# Editing a nanobody against a DUF4446 protein

The target was a DUF4446 domain-containing protein from the Parcubacteria group.

Target sequence: MFSRFQGNQSSKEQTPKELIQQVQKLQEDLANTKKELQKFQQEMKKAITKVGVIRFNPFREIGGDQSFSVALLDESNNGVVITSYYGRDVNRIYAKPIQKGSSEYQLANEETEAVKKAMQETVK

Starting nanobody, numbered sequentially along the chain: QVQLQQSGGGLVQAGGSLRLSCAASGRTFSTQAMGWFRQAPGKEREFVGGIILGIDYPTYADSVRGRFTISRDDAKATVYLQMNSLKPEDTAVYYCATNSELSGVDDPDKYGIWGQGTQVTVSS

Co-folded model of the target and the binder:
């Protein structure tokens, strides 16, 4: 670092050698910081960072919006949509995989809307 | 563009049975639900039963539970309504309809495409 710079900020001038060493240290720290940032950026690409929720009623006579579709997506819009269907005679929970905002399975309107909400959700 | 072609129906004595068919045609098959509705003279259209195709589990109005059964033949893109133990109050024009939503299975306003209707008459 600065030479005995512990008394440091009141030291007048640094030698050319001391300045070169400081620059080399900063270059090394910057290179390491860039590596860590790149690692975090790669890891964050697969994290679930986008969520969309749609609630609905399968039947008019059963209120409360107890059914829902939830989309959970990463930065590339890969993930899953999960639907909890609370019907009259049957209750089901199921999931459909999402790849780049779409699915190999046919999506209901509520499932599509949950995915759209997740893709539109950013920092707010 | 889905079109629905209904068949079956007619006149039957009380206690008898009929099977209605609803065949979907067209290049796009984006149906999430198939519903059966009926309308008696001077009355409002009422929900009879329906099926969420992805769940493959039918549900029924209380007035027909245990007497009516919904089934499907995916190879023919056809949904059936088997009506057993028919009563004079079952007399109505029966309609099948399709819906792209999971919500409002019993709500006729949620259905966008309707069959032409078929008369069922149950004599005393």
């Amino acid at each position: 670092m600065f030479s005995r710079f512990q008394g440091n900020q009141s030291s007048k001038e640094q030698t050319p050698k001391e300045l070169i060493q400081q620059v080399q240290k900063l270059q090394e720290d910057l290179a390491n910081t860039k590596k860590e940032l790149q690692k975090f950026q790669q890891e964050m690409k697969k994290a679930i960072t986008k969520v969309g929720v749609i609630r609905f009623n399968p039947f008019r006579e059963i209120g409360g919006d107890q059914s829902f579709s939830v989309a959970l997506l990463d930065e590339s819009n890969n993930g899953v949509v999960i639907t909890s269907y609370y019907g009259r005679d049957v209750n089901r929970i199921y999931a459909k995989p999402i790849q780049k905002g779409s699915s190999e399975y046919q999506l209901a309107n509520e499932e599509t809307e949950a995915v759209k909400k997740a893709m539109q959700e950013t920092v707010k | 563009q889905v079109q629905l072609q209904q068949s079956g129906g007619g006149l039957v004595q009380a206690g008898g049975s009929l099977r209605l068919s609803c065949a979907a045609s067209g290049r796009t098959f984006s149906t999430q639900a198939m519903g059966w509705f009926r309308q008696a003279p001077g009355k409002e259209r009422e929900f009879v039963g329906g099926i969420i195709l992805g769940i493959d589990y039918p549900t029924y109005a209380d007035s027909v539970r245990g007497r009516f059964t919904i089934s499907r033949d995916d190879a023919k893109a056809t949904v059936y309504l088997q009506m057993n133990s028919l009563k004079p109050e079952d007399t109505a024009v029966y309609y099948c309809a399709t819906n792209s939503e999971l919500s409002g299975v019993d709500d006729p306003d949620k259905y966008g495409i309707w069959g032409q209707g078929t008369q069922v008459t149950v004599s005393s």

Nothing here was measured: every structure and every outcome is a computed prediction.

## Trial 1: D107Y

The D107Y edit was predicted to be roughly neutral for binding, so the starting design remained the baseline. Asp107, in the binder's CDR3 loop, had formed a salt bridge with the target's Arg60. Tyrosine gave up the charge but still rested against that arginine, suggesting that this particular salt bridge was dispensable.

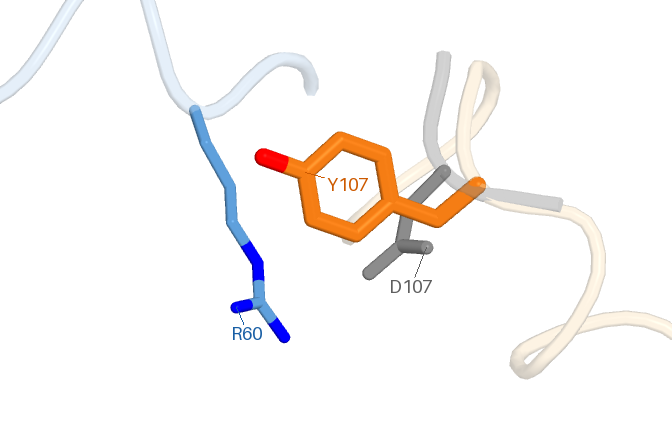
D107Y is shown beside the target's Arg60, with the old side chain gray, the new one orange and the target residue blue. Each close-up shows one of several predicted models, with close polar atoms joined by dashes; the text follows the consensus of the predictions, so the two can differ.

## Trial 2: F29D/S100G

Given F29D/S100G, binding was expected to be essentially unaltered, and neither edit was kept. Binder position 29, in CDR1, still hydrogen-bonded through its backbone to the target's Gln106. In CDR3, glycine lost serine's side-chain hydrogen bond to the target's Asn109 but preserved the bond between their backbones. Both positions seemed to work mainly through the backbone.

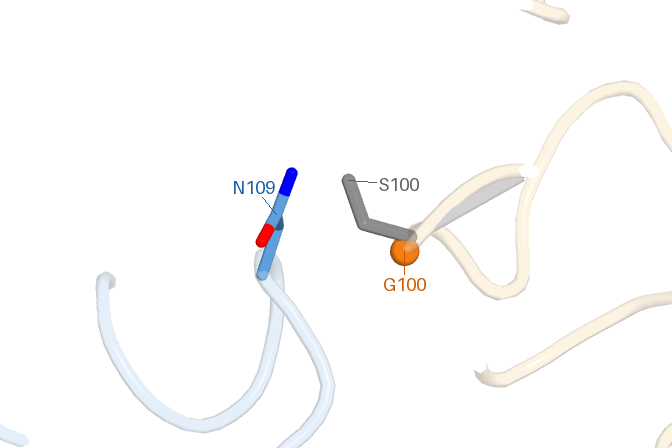
S100G is shown with the target's Asn109.

## Trial 3: V105S

The V105S variant was a weaker predicted binder than the baseline and was dropped. Val105 in CDR3 had nestled against the target's Pro58 and Phe59, with a backbone hydrogen bond to the proline. The serine variant could not be placed reliably, so its contacts were unknown, but a small polar side chain would plausibly suit those nonpolar rings poorly.

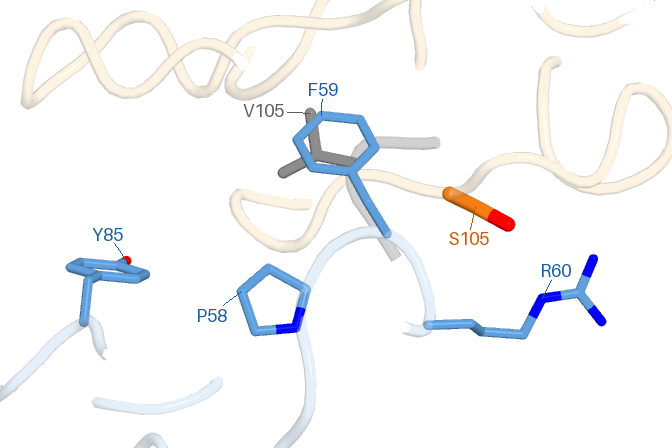
V105S is shown with the target's Pro58, Phe59, Arg60 and Tyr85.

## Trial 4: E101S

Set against the baseline, E101S was modelled as a stronger binder and took its place. Glu101 in CDR3 had held a negative charge close to the target's Glu110, on a helix. Serine still touched the target's Asn109 and now hydrogen-bonded to Glu110. The gain probably came from exchanging repulsion for a favorable polar contact.

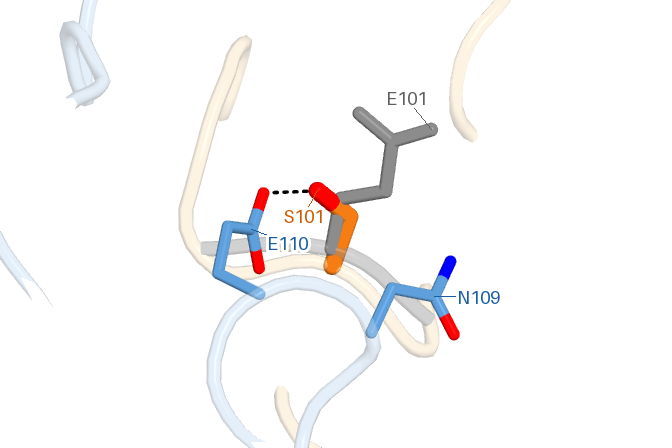
E101S is shown with the target's Asn109 and Glu110.

## Trial 5: L102G/D106S

What L102G/D106S did was reduce predicted binding, and the pair was discarded. In CDR3, Leu102 had lain against the target's Phe56 and Ala108; glycine retained only the backbone hydrogen bond to the target's Glu110. The binder's Asp106 had touched the target's Phe59 and held the adjacent Arg60 through a salt bridge and hydrogen bonds, whereas serine only grazed that loop. Either loss could have mattered, and new contacts elsewhere apparently did not compensate.

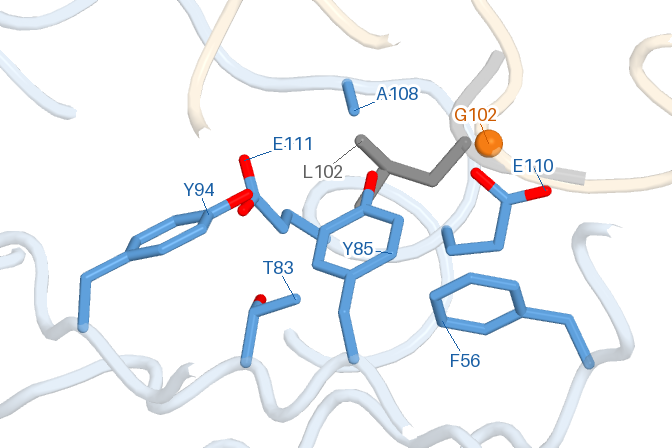
L102G is shown among target residues including Phe56, Ala108, Glu110 and Glu111.

## Trial 6: G54A/V105I

With G54A/V105I, the nanobody was predicted to bind more strongly, and both edits joined the baseline. In CDR2, Gly54 had made no lasting contact, while alanine reached the target's Tyr94. Its neighbor Ile55 also gained contact with the target's Val90.

In CDR3, Ile105 kept valine's backbone bond to the target's Pro58 and its packing against Phe59. A little more nonpolar bulk beside aromatic rings may have improved the fit, though neither edit was tested alone.

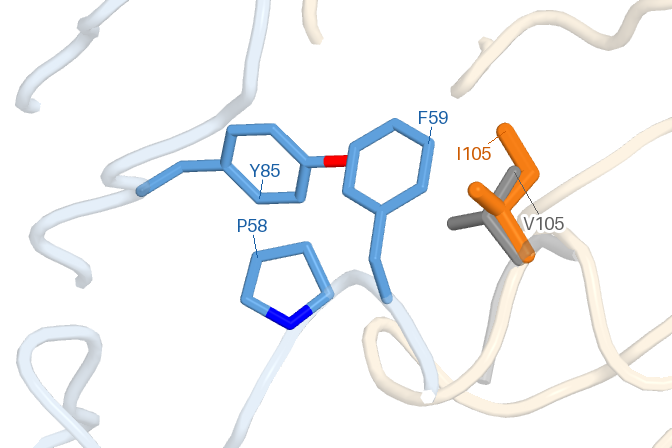
V105I is shown with the target's Pro58, Phe59 and Tyr85.

## Trial 7: I55L/I105V

The I55L/I105V pair hurt predicted binding, so the baseline stood. Ile55 in CDR2 had touched the target's Tyr85, Val90 and Arg92; leucine exchanged Val90 for Tyr94. Restoring valine at binder position 105 left that residue's partners unchanged. Elsewhere, the binder's Thr59 lost its hydrogen bond to the target's Asp89. Altered CDR2 packing was a possible cause, but the edits' effects could not be separated.

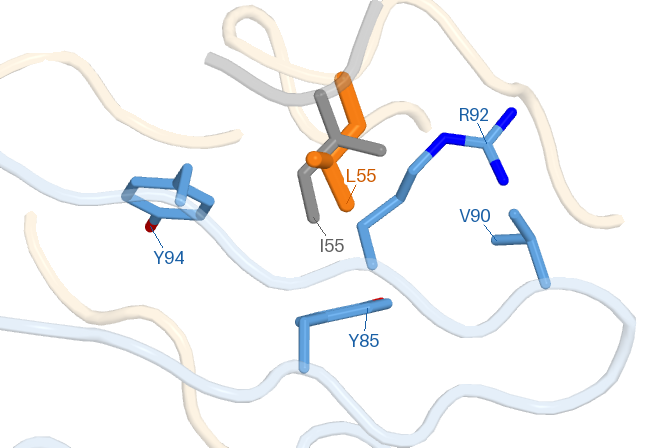
I55L is shown with the target's Tyr85, Val90, Arg92 and Tyr94.

## Trial 8: I55M

Given I55M, binding was expected to diminish, and isoleucine stayed. Like leucine, methionine touched the target's Tyr94 instead of Val90. In CDR3, Leu102 also lost contact with the target's Glu111, and Ile105 with the target's Phe59. This single edit suggested that isoleucine's compact, branched shape mattered beyond its being hydrophobic.

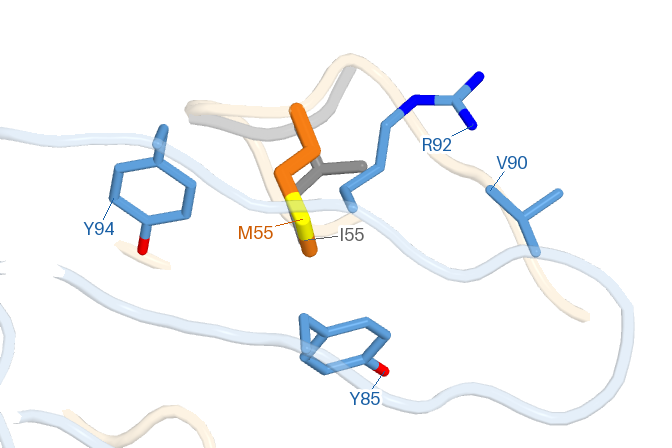
I55M is shown with the target's Tyr85, Val90, Arg92 and Tyr94.

## Trial 9: N99S

The N99S variant was a stronger predicted binder than the baseline, and the edit was carried forward. Neither asparagine nor serine at this CDR3 position consistently touched the target, so the contacts did not explain the gain. An effect on the loop's shape was one possibility.

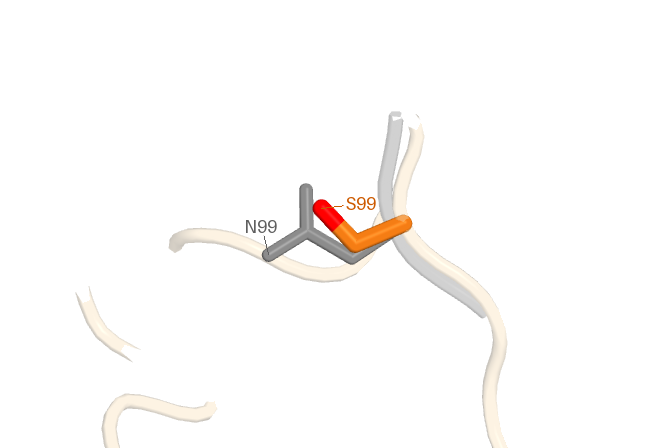
N99S is shown with no target residue near enough to draw.

## Trial 10: I55W/D106W

Set against the baseline, I55W/D106W was modelled as a far weaker binder and was rejected. In CDR2, Trp55 touched the target's Tyr94 instead of Val90, while the binder's Ile52 and Ala54 lost their respective contacts with the target's Tyr85 and Tyr94. In CDR3, Trp106 still lay against the target's Phe59 and Arg60, but without aspartate's salt bridge and hydrogen bonds. Crowding and lost polar bonds may both have contributed.

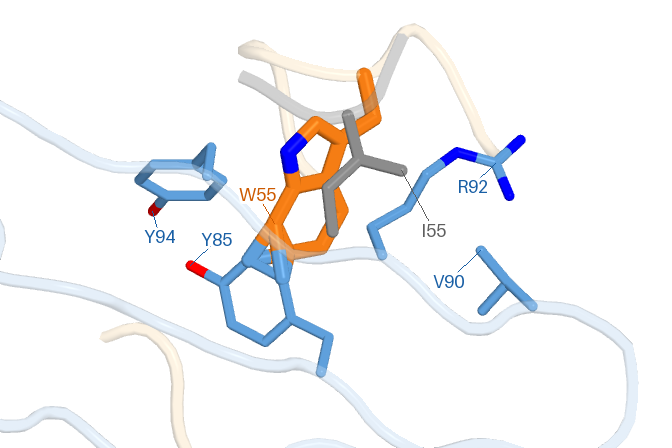
I55W is shown with the target's Tyr85, Val90, Arg92 and Tyr94.

## Trial 11: Y57F

Y57F basically left predicted binding as it was, and the baseline kept tyrosine. Either ring at this CDR2 position sat against the target's Asp89 and Val90, so the hydroxyl appeared to add little. The binder's Ile55 picked up contact with the target's Tyr94 without evident benefit.

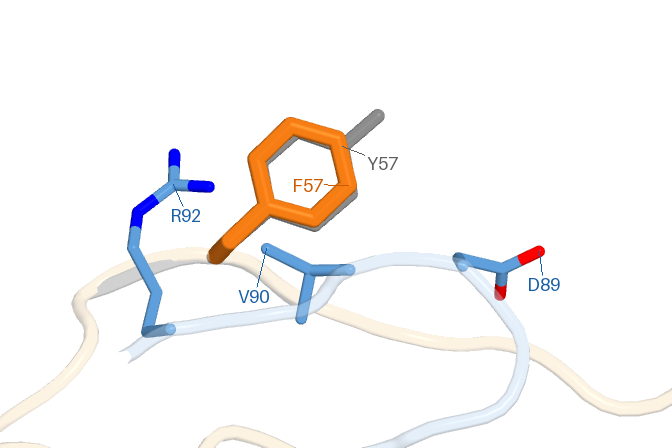
Y57F is shown with the target's Asp89, Val90 and Arg92.

## Trial 12: Q32Y/L102R

With Q32Y/L102R, the nanobody was predicted to bind far less strongly, and neither edit was kept. Gln32 in CDR1 had hydrogen-bonded to the target's Lys96 and touched its Leu107 and Ala108. Leu102 in CDR3 had fitted against the target's Phe56, Ala108 and Glu111. The placement of both replacements was too uncertain to describe their contacts, and this trial alone could not apportion the loss.

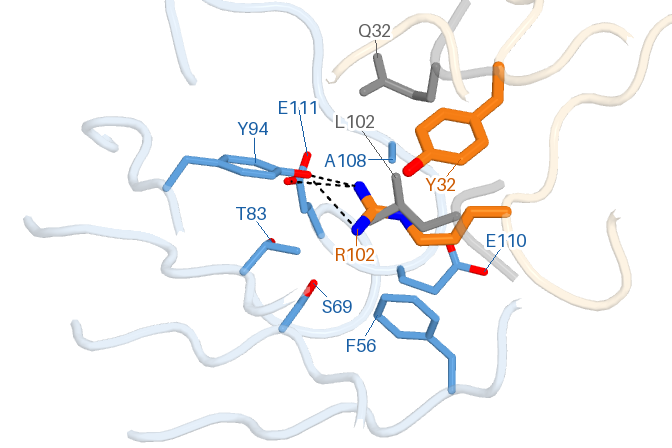
Q32Y/L102R is shown among target residues including Phe56, Tyr94, Ala108 and Glu111.

## Trial 13: S103T/G104T

The S103T/G104T pair hurt predicted binding and was set aside. In CDR3, Thr103 preserved serine's contact with the target's Phe56 and hydrogen bonds to its Glu110. Thr104 kept glycine's backbone bonds to the target's Asn57 and Pro58 and also touched Arg60.

These local contacts did not explain the decline. Branched side chains may have strained the loop; farther away, the binder's Ile55 and Thr59 lost their respective contacts with the target's Val90 and Asp89.

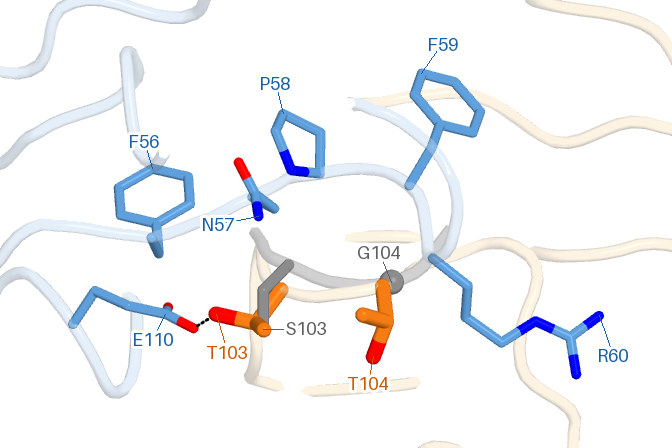
S103T/G104T is shown with the target's Phe56 through Arg60 and Glu110.

## Trial 14: Q32R

Given Q32R, weaker binding was expected, and the baseline held. Arginine at this CDR1 position found no stable partner, giving up glutamine's hydrogen bond to the target's Lys96 and its contacts with Leu107 and Ala108. Arginine cannot accept a hydrogen bond from lysine through its side chain, and their like charges may have pushed it away.

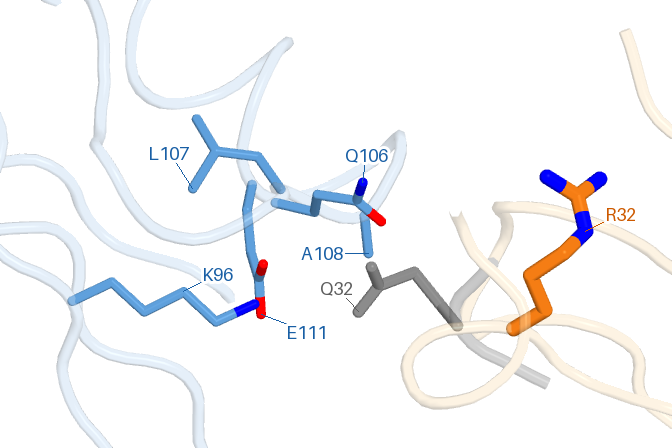
Q32R is shown with target residues including Lys96, Gln106, Leu107 and Ala108.

## Trial 15: L102R

The L102R variant was a far weaker predicted binder than the baseline and was discarded. No dependable arrangement emerged to replace leucine's packing against the target's Phe56, Ala108 and Glu111. Despite the nearby glutamates, this site probably required a nonpolar side chain. This edit could by itself have accounted for the large drop in trial 12, leaving the effect of Q32Y unknown.

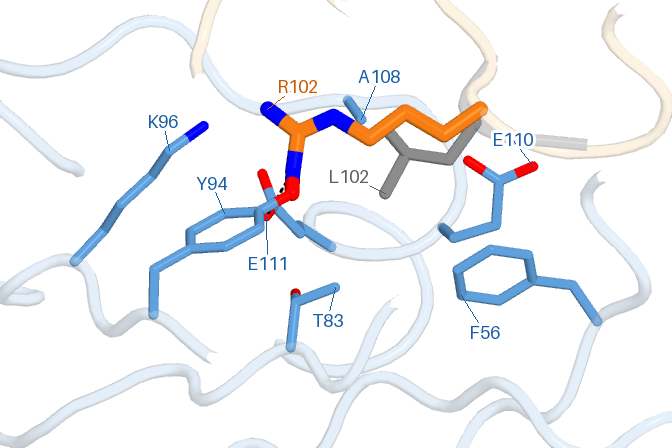
L102R is shown among target residues including Phe56, Ala108, Glu110 and Glu111.

## The best design and what the predictions favored

The best design carried G54A/N99S/E101S/V105I. Its predicted binding was far better than the starting nanobody's, with moderate confidence in the modelled interface.

Final sequence: QVQLQQSGGGLVQAGGSLRLSCAASGRTFSTQAMGWFRQAPGKEREFVGGIILAIDYPTYADSVRGRFTISRDDAKATVYLQMNSLKPEDTAVYYCATSSSLSGIDDPDKYGIWGQGTQVTVSS

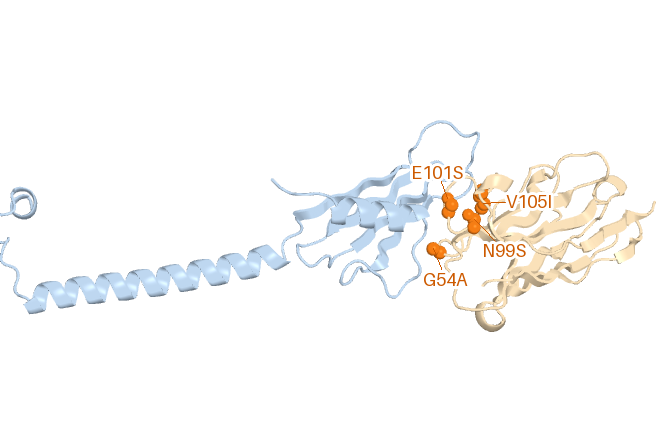
The final complex is shown with the target pale blue, the binder pale orange and the G54A/N99S/E101S/V105I side chains as orange spheres.

CDR3 carried much of the interface. There the predictions favored leucine at 102 against the target's Phe56 and Ala108, and a small, neutral hydrogen-bonding residue at 101 beside the target's Glu110. Along the target's Asn57 to Arg60 loop, they favored glycine at 104, a branched hydrophobic residue at 105 and aspartate at 106, although most of that evidence came from paired edits. Serine at 99 helped for reasons the contacts did not reveal.

In CDR2, the favored arrangement placed isoleucine at 55 against the target's Tyr85, Val90 and Arg92, with alanine at 54 beside the target's Tyr94 and either tyrosine or phenylalanine at 57. In CDR1, glutamine at 32 offered a neutral partner for the target's Lys96. Binder positions 29, 100 and 107 tolerated the edits tried.

The predictions argued against putting like charges beside the target's Glu110 or Lys96, replacing the binder's nonpolar side chains at 102 or 105 with polar ones, and assuming that any hydrophobic residue could stand in for its Ile55.